# Mutations in a minibinder against an NlpC/P60 domain-containing protein

The target was an NlpC/P60 domain-containing protein from Mycobacteriales.

Target sequence: MLRPRLRTAGLTCAVCIALTVPLTTQTPTARADTGSSGSSGSVEIFLPVPTPAGLGALSAAMTQIGRPYKWGGTGPWSWDCSGLVQWAFSTVGISLPRVSQQQAKVGHAIPLSALAPGDIIVFYRDASHVGIYAGLGMVFNAYGPNGVPIGFTPLSHWSDIKTIRRFG

Starting minibinder: DEEEEKQRRYREMLRVVAEKARENPDLDADEVFEIFREMAKEYGLENEIKGFEEAYEELRRLKRQ

Co-folded model of the target and the binder:
């Protein structure tokens, strides 16, 4: 049986002009559990607990294990990073933008300390890669170059997390 | 070091889940999740995935509506 090969890359998540019009005005923000000395009391507390939608998307994405990465891929036979994520969340009724740069701007921004399985993690300053966190330091992703089997990559592979987003 | 050992077991567990799913490409999400659950048992990680199980059961309830 062939083992999936992981490659050093960060370059190869597709930028495609698909589905461009999500709600898009959030910037990534790290937050403590009680970050506001708020006068009006909306305190957002983020727990490291999976949402049903996030975990459903993760499980759906895992059905694509071993299929090849392809720049611009939209399935079902091959995927790029953001195409896989978009499709996975569509299976749980959540519409994401086609490109990772726009995926970086939707959902709830989650601080790293509250990262949970099912959250998406967007990597690099230019937001050029995205994967779904699978817990215990592992990320499920389509990560190039072309032909590399979709699968798990240790989160420690990256040093430059741009934002973490949660849905559901 | 206990956390490191847990991560090593989880990484190996995930490699096995990937291999099993690749051997049967017709599996659906529920079936892949069941393999995930079975492997967590084999690797002694049942406690670490209780949150996954709870969220997945809630997902199933929502899909059935």
């Amino acid at each position: 049986m062939l083992r999936p090969r992981l490659r050093t890359a960060g370059l190869t998540c597709a930028v495609c002009i698909a589905l461009t019009v999500p709600l898009t005005t959030q910037t990534p923000t790290a937050r403590a559990d009680t970050g506001s000395s708020g006068s009006s009391g909306s305190v957002e507390i983020f727990l490291p607990v999976p949402t049903p939608a996030g975990l459903g998307a993760l499980s759906a994405a895992m059905t694509q294990i071993g299929r090849p990465y392809k720049w611009g891929g939209t399935g079902p036979w091959s995927w790029d990073c953001s195409g896989l994520v978009q499709w996975a969340f569509s299976t749980v009724g959540i519409s994401l933008p086609r490109v990772s740069q726009q995926q970086a701007k939707v959902g709830h921004a989650i601080p790293l300390s509250a990262l949970a399985p099912g959250d998406i993690i967007v990597f690099y300053r230019d937001a050029s890669h995205v994967g779904i966190y699978a817990g215990l330091g592992m990320v499920f992703n389509a990560y190039g170059p072309n032909g590399v089997p979709i699968g798990f990559t240790p989160l420690s592979h990256w040093s430059d997390i741009k934002t973490i987003r949660r849905f559901g | 070091d206990e956390e490191e050992e847990k991560q090593r077991r989880y990484r190996e567990m995930l490699r096995v889940v990937a291999e099993k799913a690749r051997e049967n490409p017709d599996l659906d999400a529920d079936e892949v999740f069941e393999i995930f659950r079975e492997m967590a048992k084999e690797y002694g990680l049942e406690n670490e995935i209780k949150g996954f199980e709870e969220a997945y059961e809630e997902l199933r309830r929502l899909k059935r509506q």

Every structure and every effect on binding described here came from computation, and none was measured.

Round 1. Y10S+V17D was predicted to bind more weakly than the starting baseline. In the binder's first helix, Y10 had hydrogen-bonded to the backbone of target A134 and lain against A134, G135, L136 and M138, while V17 grazed target M62. The variant could not be placed reliably. Serine lacks the ring's reach and aspartate brings charge near a nonpolar side chain, so either could have been responsible.

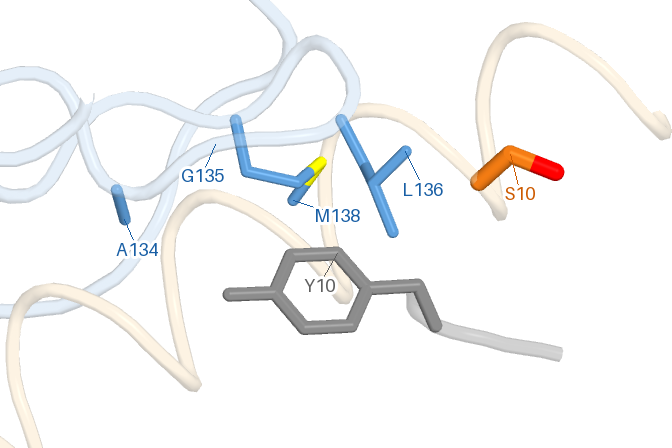
Y10S beside target A134, G135, L136 and M138, with the old side chain gray, the new one orange and target residues blue. In every panel, a dashed line is a polar contact in that particular model; the text goes by what most predictions agree on, which may be fewer bonds.

Round 2. L14I+A18I was computed to be unfavorable. Binder L14 had rested on target M138 and F152, and A18, a turn along the same helix, on target I65. No dependable complex emerged. Isoleucine branches close to the backbone, which may have spoiled the fit at either site.

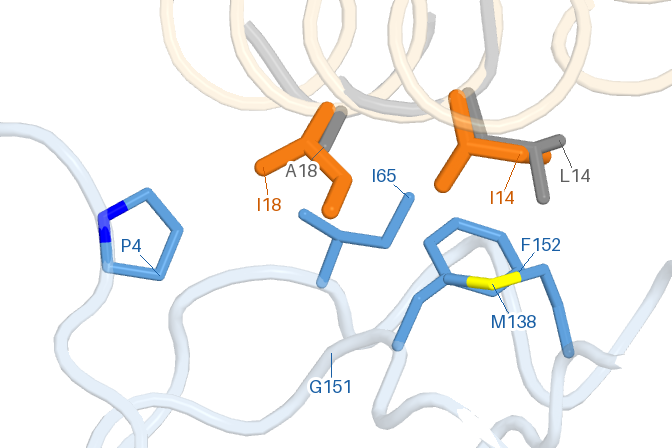
L14I+A18I with target I65, M138 and F152.

Round 3. R11I was predicted to weaken binding. Binder R11, in the first helix, had leaned on target M138, and without it the binding mode became uncertain. Arginine's long, flexible stem can cover a methionine while its charge stays in water, an arrangement isoleucine probably could not copy.

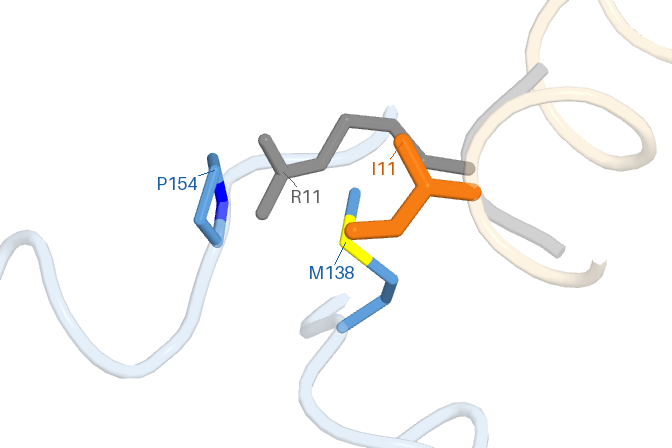
R11I near target M138 and P154.

Round 4. L14V was also computed to be unfavorable, and the model found no convincing placement. This mutation isolated binder position 14. Valine kept the nonpolar character but was presumably too short to reach both M138 and F152 on the target's strands.

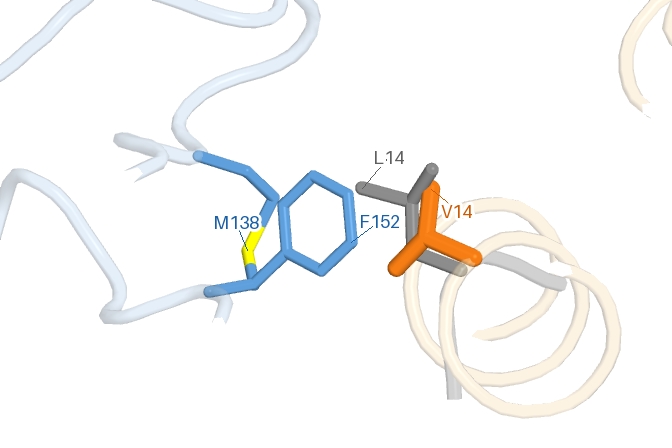
L14V with target M138 and F152.

Round 5. E58V+K63R was predicted to bind much more tightly and became the baseline. In the binder's third helix, V58 kept glutamate's contact with target P52, plausibly offering the proline ring a better nonpolar partner. R63 brushed target T91 and V92, where lysine had brushed only T91. Binder A21 also gained contact with target I65. Neither mutation was tested alone, so the credit could not be divided.

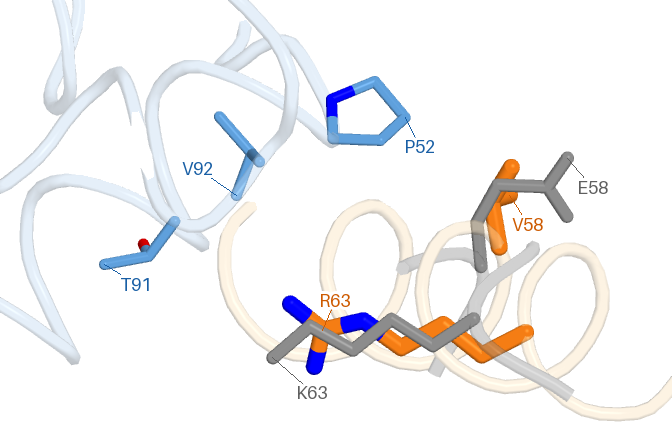
E58V+K63R with target P52, T91 and V92.

Round 6. G51L+A55K was computed to be strongly unfavorable. In the third helix, G51 had skimmed target P50 and A55 had nestled against target P50 and L55. Neither replacement held a consistent contact, the binder moved, and its Y10 no longer lay against target A134. Added bulk, or lysine's charge on a nonpolar patch, probably displaced the helix.

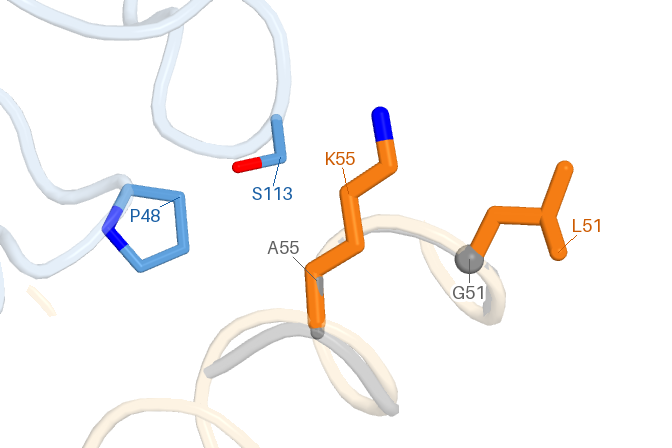
G51L+A55K with target P48 and S113, the old binder overlaid on the new pose.

Round 7. A55I+L59I was predicted to bind far more weakly. Binder A55 had sat against target P50 and L55, and binder L59 had lightly touched target P52 and G56. The variant had no trustworthy docking position. Both replacements were nonpolar, suggesting that size or branching was at fault.

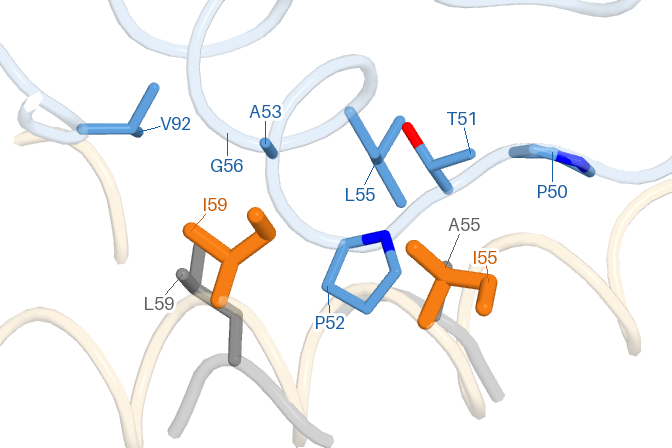
A55I+L59I with target P50, P52, L55 and G56.

Round 8. A29P was computed to be highly unfavorable. In the binder's second helix, A29 had fitted against target S59 and A60, but the proline variant could not be positioned with confidence. Proline constrains the backbone and removes its amide hydrogen, either of which could have disturbed this close approach between helices.

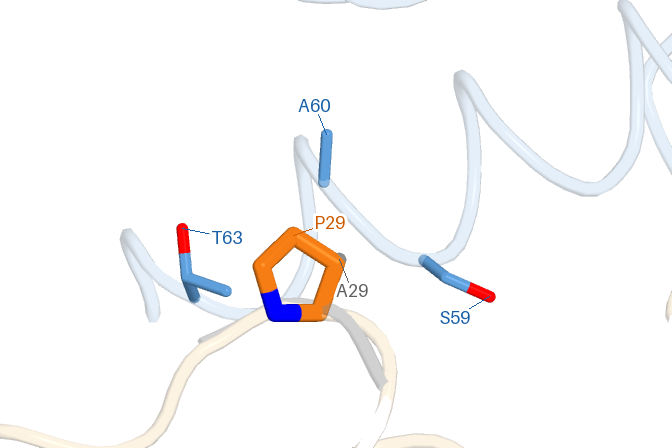
A29P with target S59, A60 and T63.

Round 9. A21V was predicted to bind more tightly and was carried into the baseline. This first-helix position met target I65 both before and after the mutation. Valine's additional methyl groups probably covered more of that nonpolar loop residue, improving an existing contact.

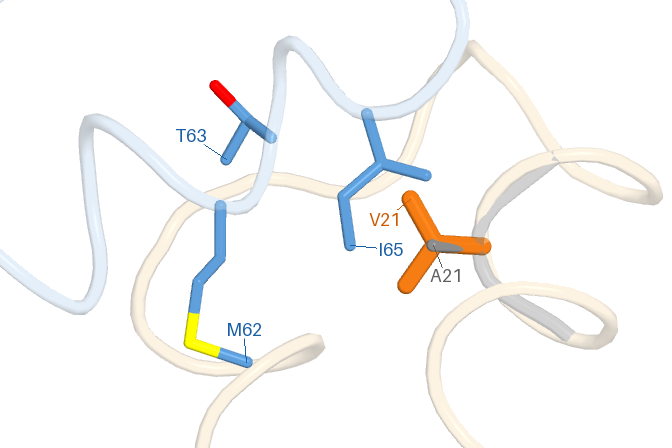
A21V with target M62, T63 and I65.

Round 10. L14K was predicted to weaken binding greatly, and no reliable complex was obtained. Lysine had the length that valine lacked, but would have brought a charge to target M138 and F152. Together, the substitutions suggested that binder position 14 needed both leucine's shape and its hydrophobicity.

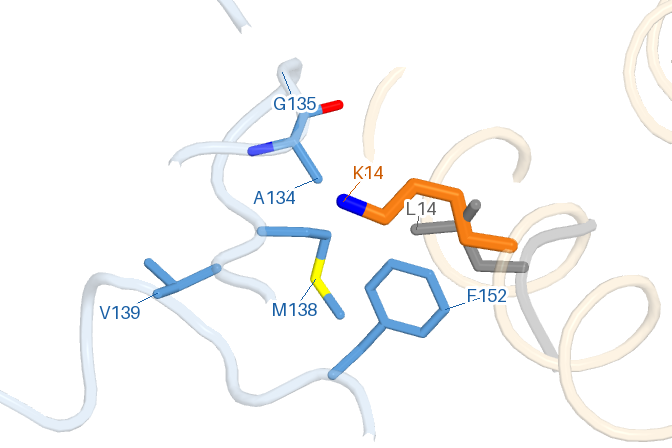
L14K with target M138, F152 and neighboring residues.

Round 11. F52M+V58E was computed to be strongly unfavorable. The binder adopted a different orientation, in which its third-helix residue 52 kept target P117 but exchanged target L55 for P50. The restored glutamate at 58 lost steady contact with target P52. Undoing a mutation from round 5 was a plausible cause, although this pair could not establish it.

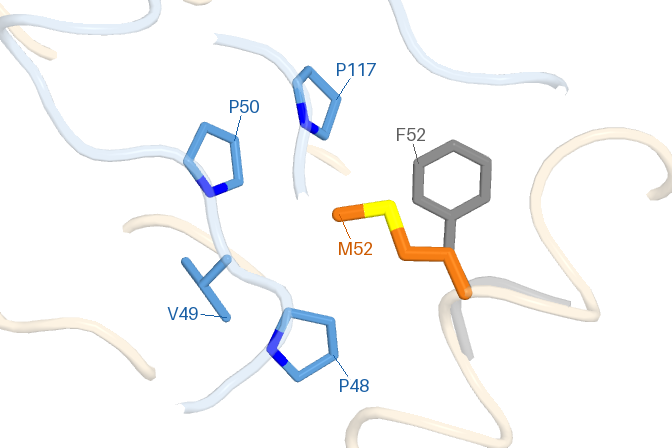
F52M with target P48, V49, P50 and P117, the old binder overlaid on the new pose.

Round 12. R22L+L59E was predicted to bind much more weakly. Binder R22, in the first helix, had lain along target I65 and G66, and binder L59 against target P52. In the displaced complex, L22 met target G56 and E59 met target L47. Losing arginine's reach or charging a nonpolar contact could each have unseated the binder.

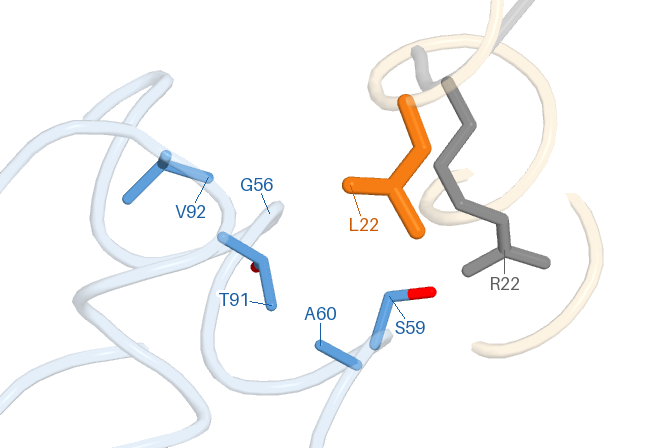
R22L with target G56, S59, A60, T91 and V92, the old binder overlaid on the new pose.

Round 13. G51Y+Y56L was computed to be very unfavorable. Binder Y51 pressed more fully on target P50, while the light contacts of binder position 56 changed from target L55 and S59 to G56 and S59. Binder Q7, F36 and F52 gained contacts with target L136, M62 and L58, respectively, but binder A29 lost target A60 and binder A55 lost target P50. The gains apparently did not compensate for loosening these close alanine contacts.

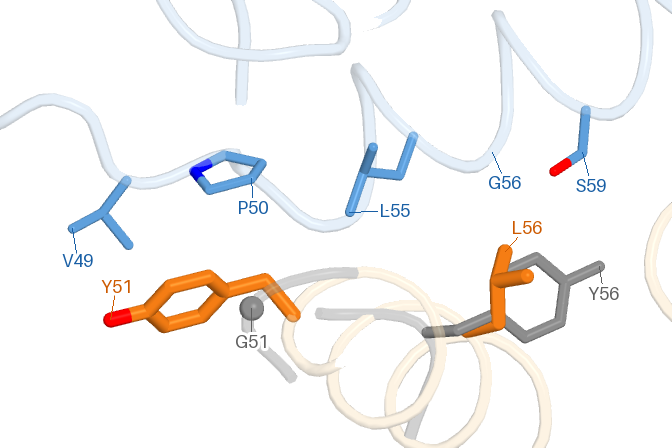
G51Y+Y56L with target P50, L55, G56 and S59.

Round 14. V17Q+L27F was predicted to bind far more weakly. Binder position 17 still grazed target M62, and position 27, in a loop, still grazed target T63. The binder nevertheless moved, and its A29 separated from target A60. These marginal contacts did not explain so large an effect.

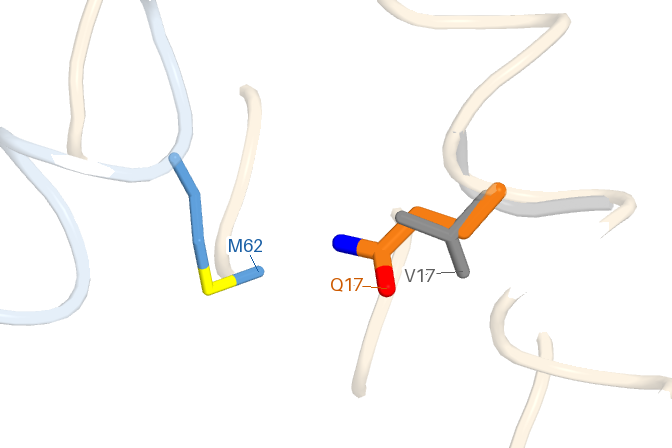
V17Q with target M62, the old binder overlaid on the new pose.

Round 15. F52V was computed to be strongly unfavorable. Binder F52 had bridged target L55 and P117, whereas valine reached only L55 and the binder changed position. The site appeared to need a side chain long enough to span both.

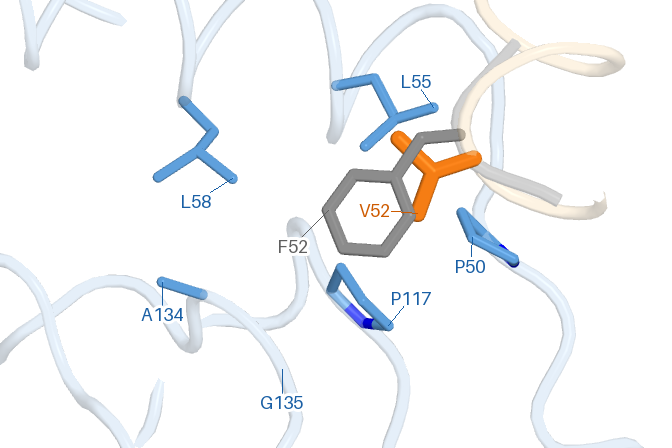
F52V with target L55, P117 and surrounding residues.

Round 16. G51A+F52M was predicted to bind more tightly and became the baseline. Binder A51 made a fuller contact with target P50, and M52 preserved the bridge between target L55 and P117. Binder Q7 gained target L136, and the backbone of binder A29 formed a hydrogen bond to target S59. Alanine may have filled a small gap and stabilized the helix, though its contribution was not isolated. Methionine was evidently acceptable with A51 and V58 present, which cast further suspicion on V58E in round 11.

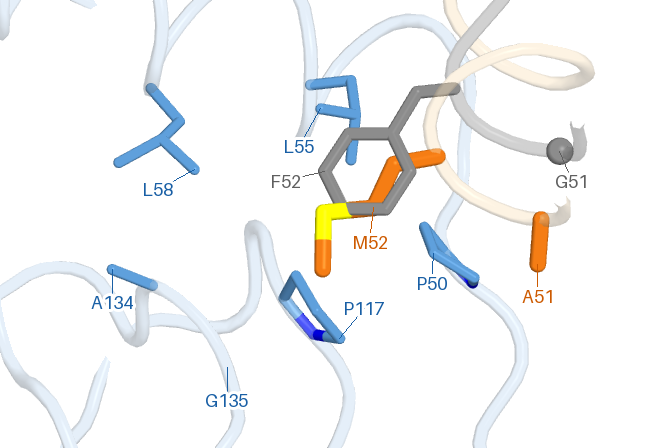
G51A+F52M with target P50, L55 and P117.

Round 17. R11L+L59V was predicted to bind much more weakly. Binder L11 still met target M138, but V59 kept only target P52 and lost V92. As the binder moved, it also lost the contacts of Q7 with target L136 and A55 with target L55, along with the A29 hydrogen bond. Valine's shorter reach was a plausible cause, but round 3 suggested that removing R11 could also have contributed.

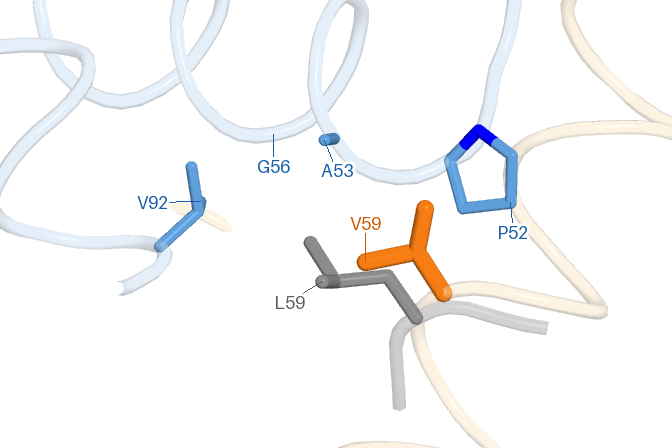
L59V with target P52, A53, G56 and V92.

The best design was that of round 16, carrying A21V+G51A+F52M+E58V+K63R. It had a confidently modelled interface and was predicted to bind much more tightly than the starting design.

Final minibinder: DEEEEKQRRYREMLRVVAEKVRENPDLDADEVFEIFREMAKEYGLENEIKAMEEAYEVLRRLRRQ

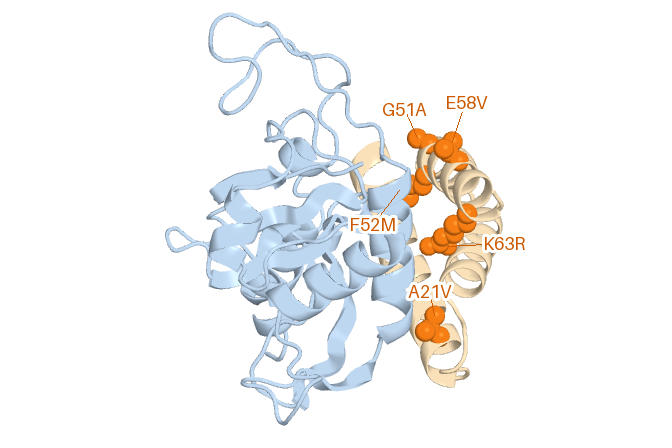
The final complex, with the target pale blue, the binder pale orange and side chains that differ from the start as orange spheres.

The predictions favored a largely nonpolar interface shared among three binder helices. In the first, they favored Y10 with its hydrogen bond to target A134, the long R11 over target M138, and leucine at 14 against target M138 and F152. Target I65 was best served by binder A18, V21 and R22. In the second helix, the small A29 lay close to target S59 and A60, while V32 covered target M62 and T63.

In the third helix, the predictions favored alanines at 51 and 55 beside target P50, and a long nonpolar residue at 52 spanning target L55 and P117. Binder Y56 lay against target L55 and S59, and V58 and L59 covered target P52, with L59 also reaching V92. The clearest things to avoid were shortening binder residues 14 or 52 to valine, charge at 14, isoleucine at 11 and proline at 29. Bulk at 51 or 55, glutamate at 58 and replacement of L59 were also disfavored, though only on the evidence of paired mutations.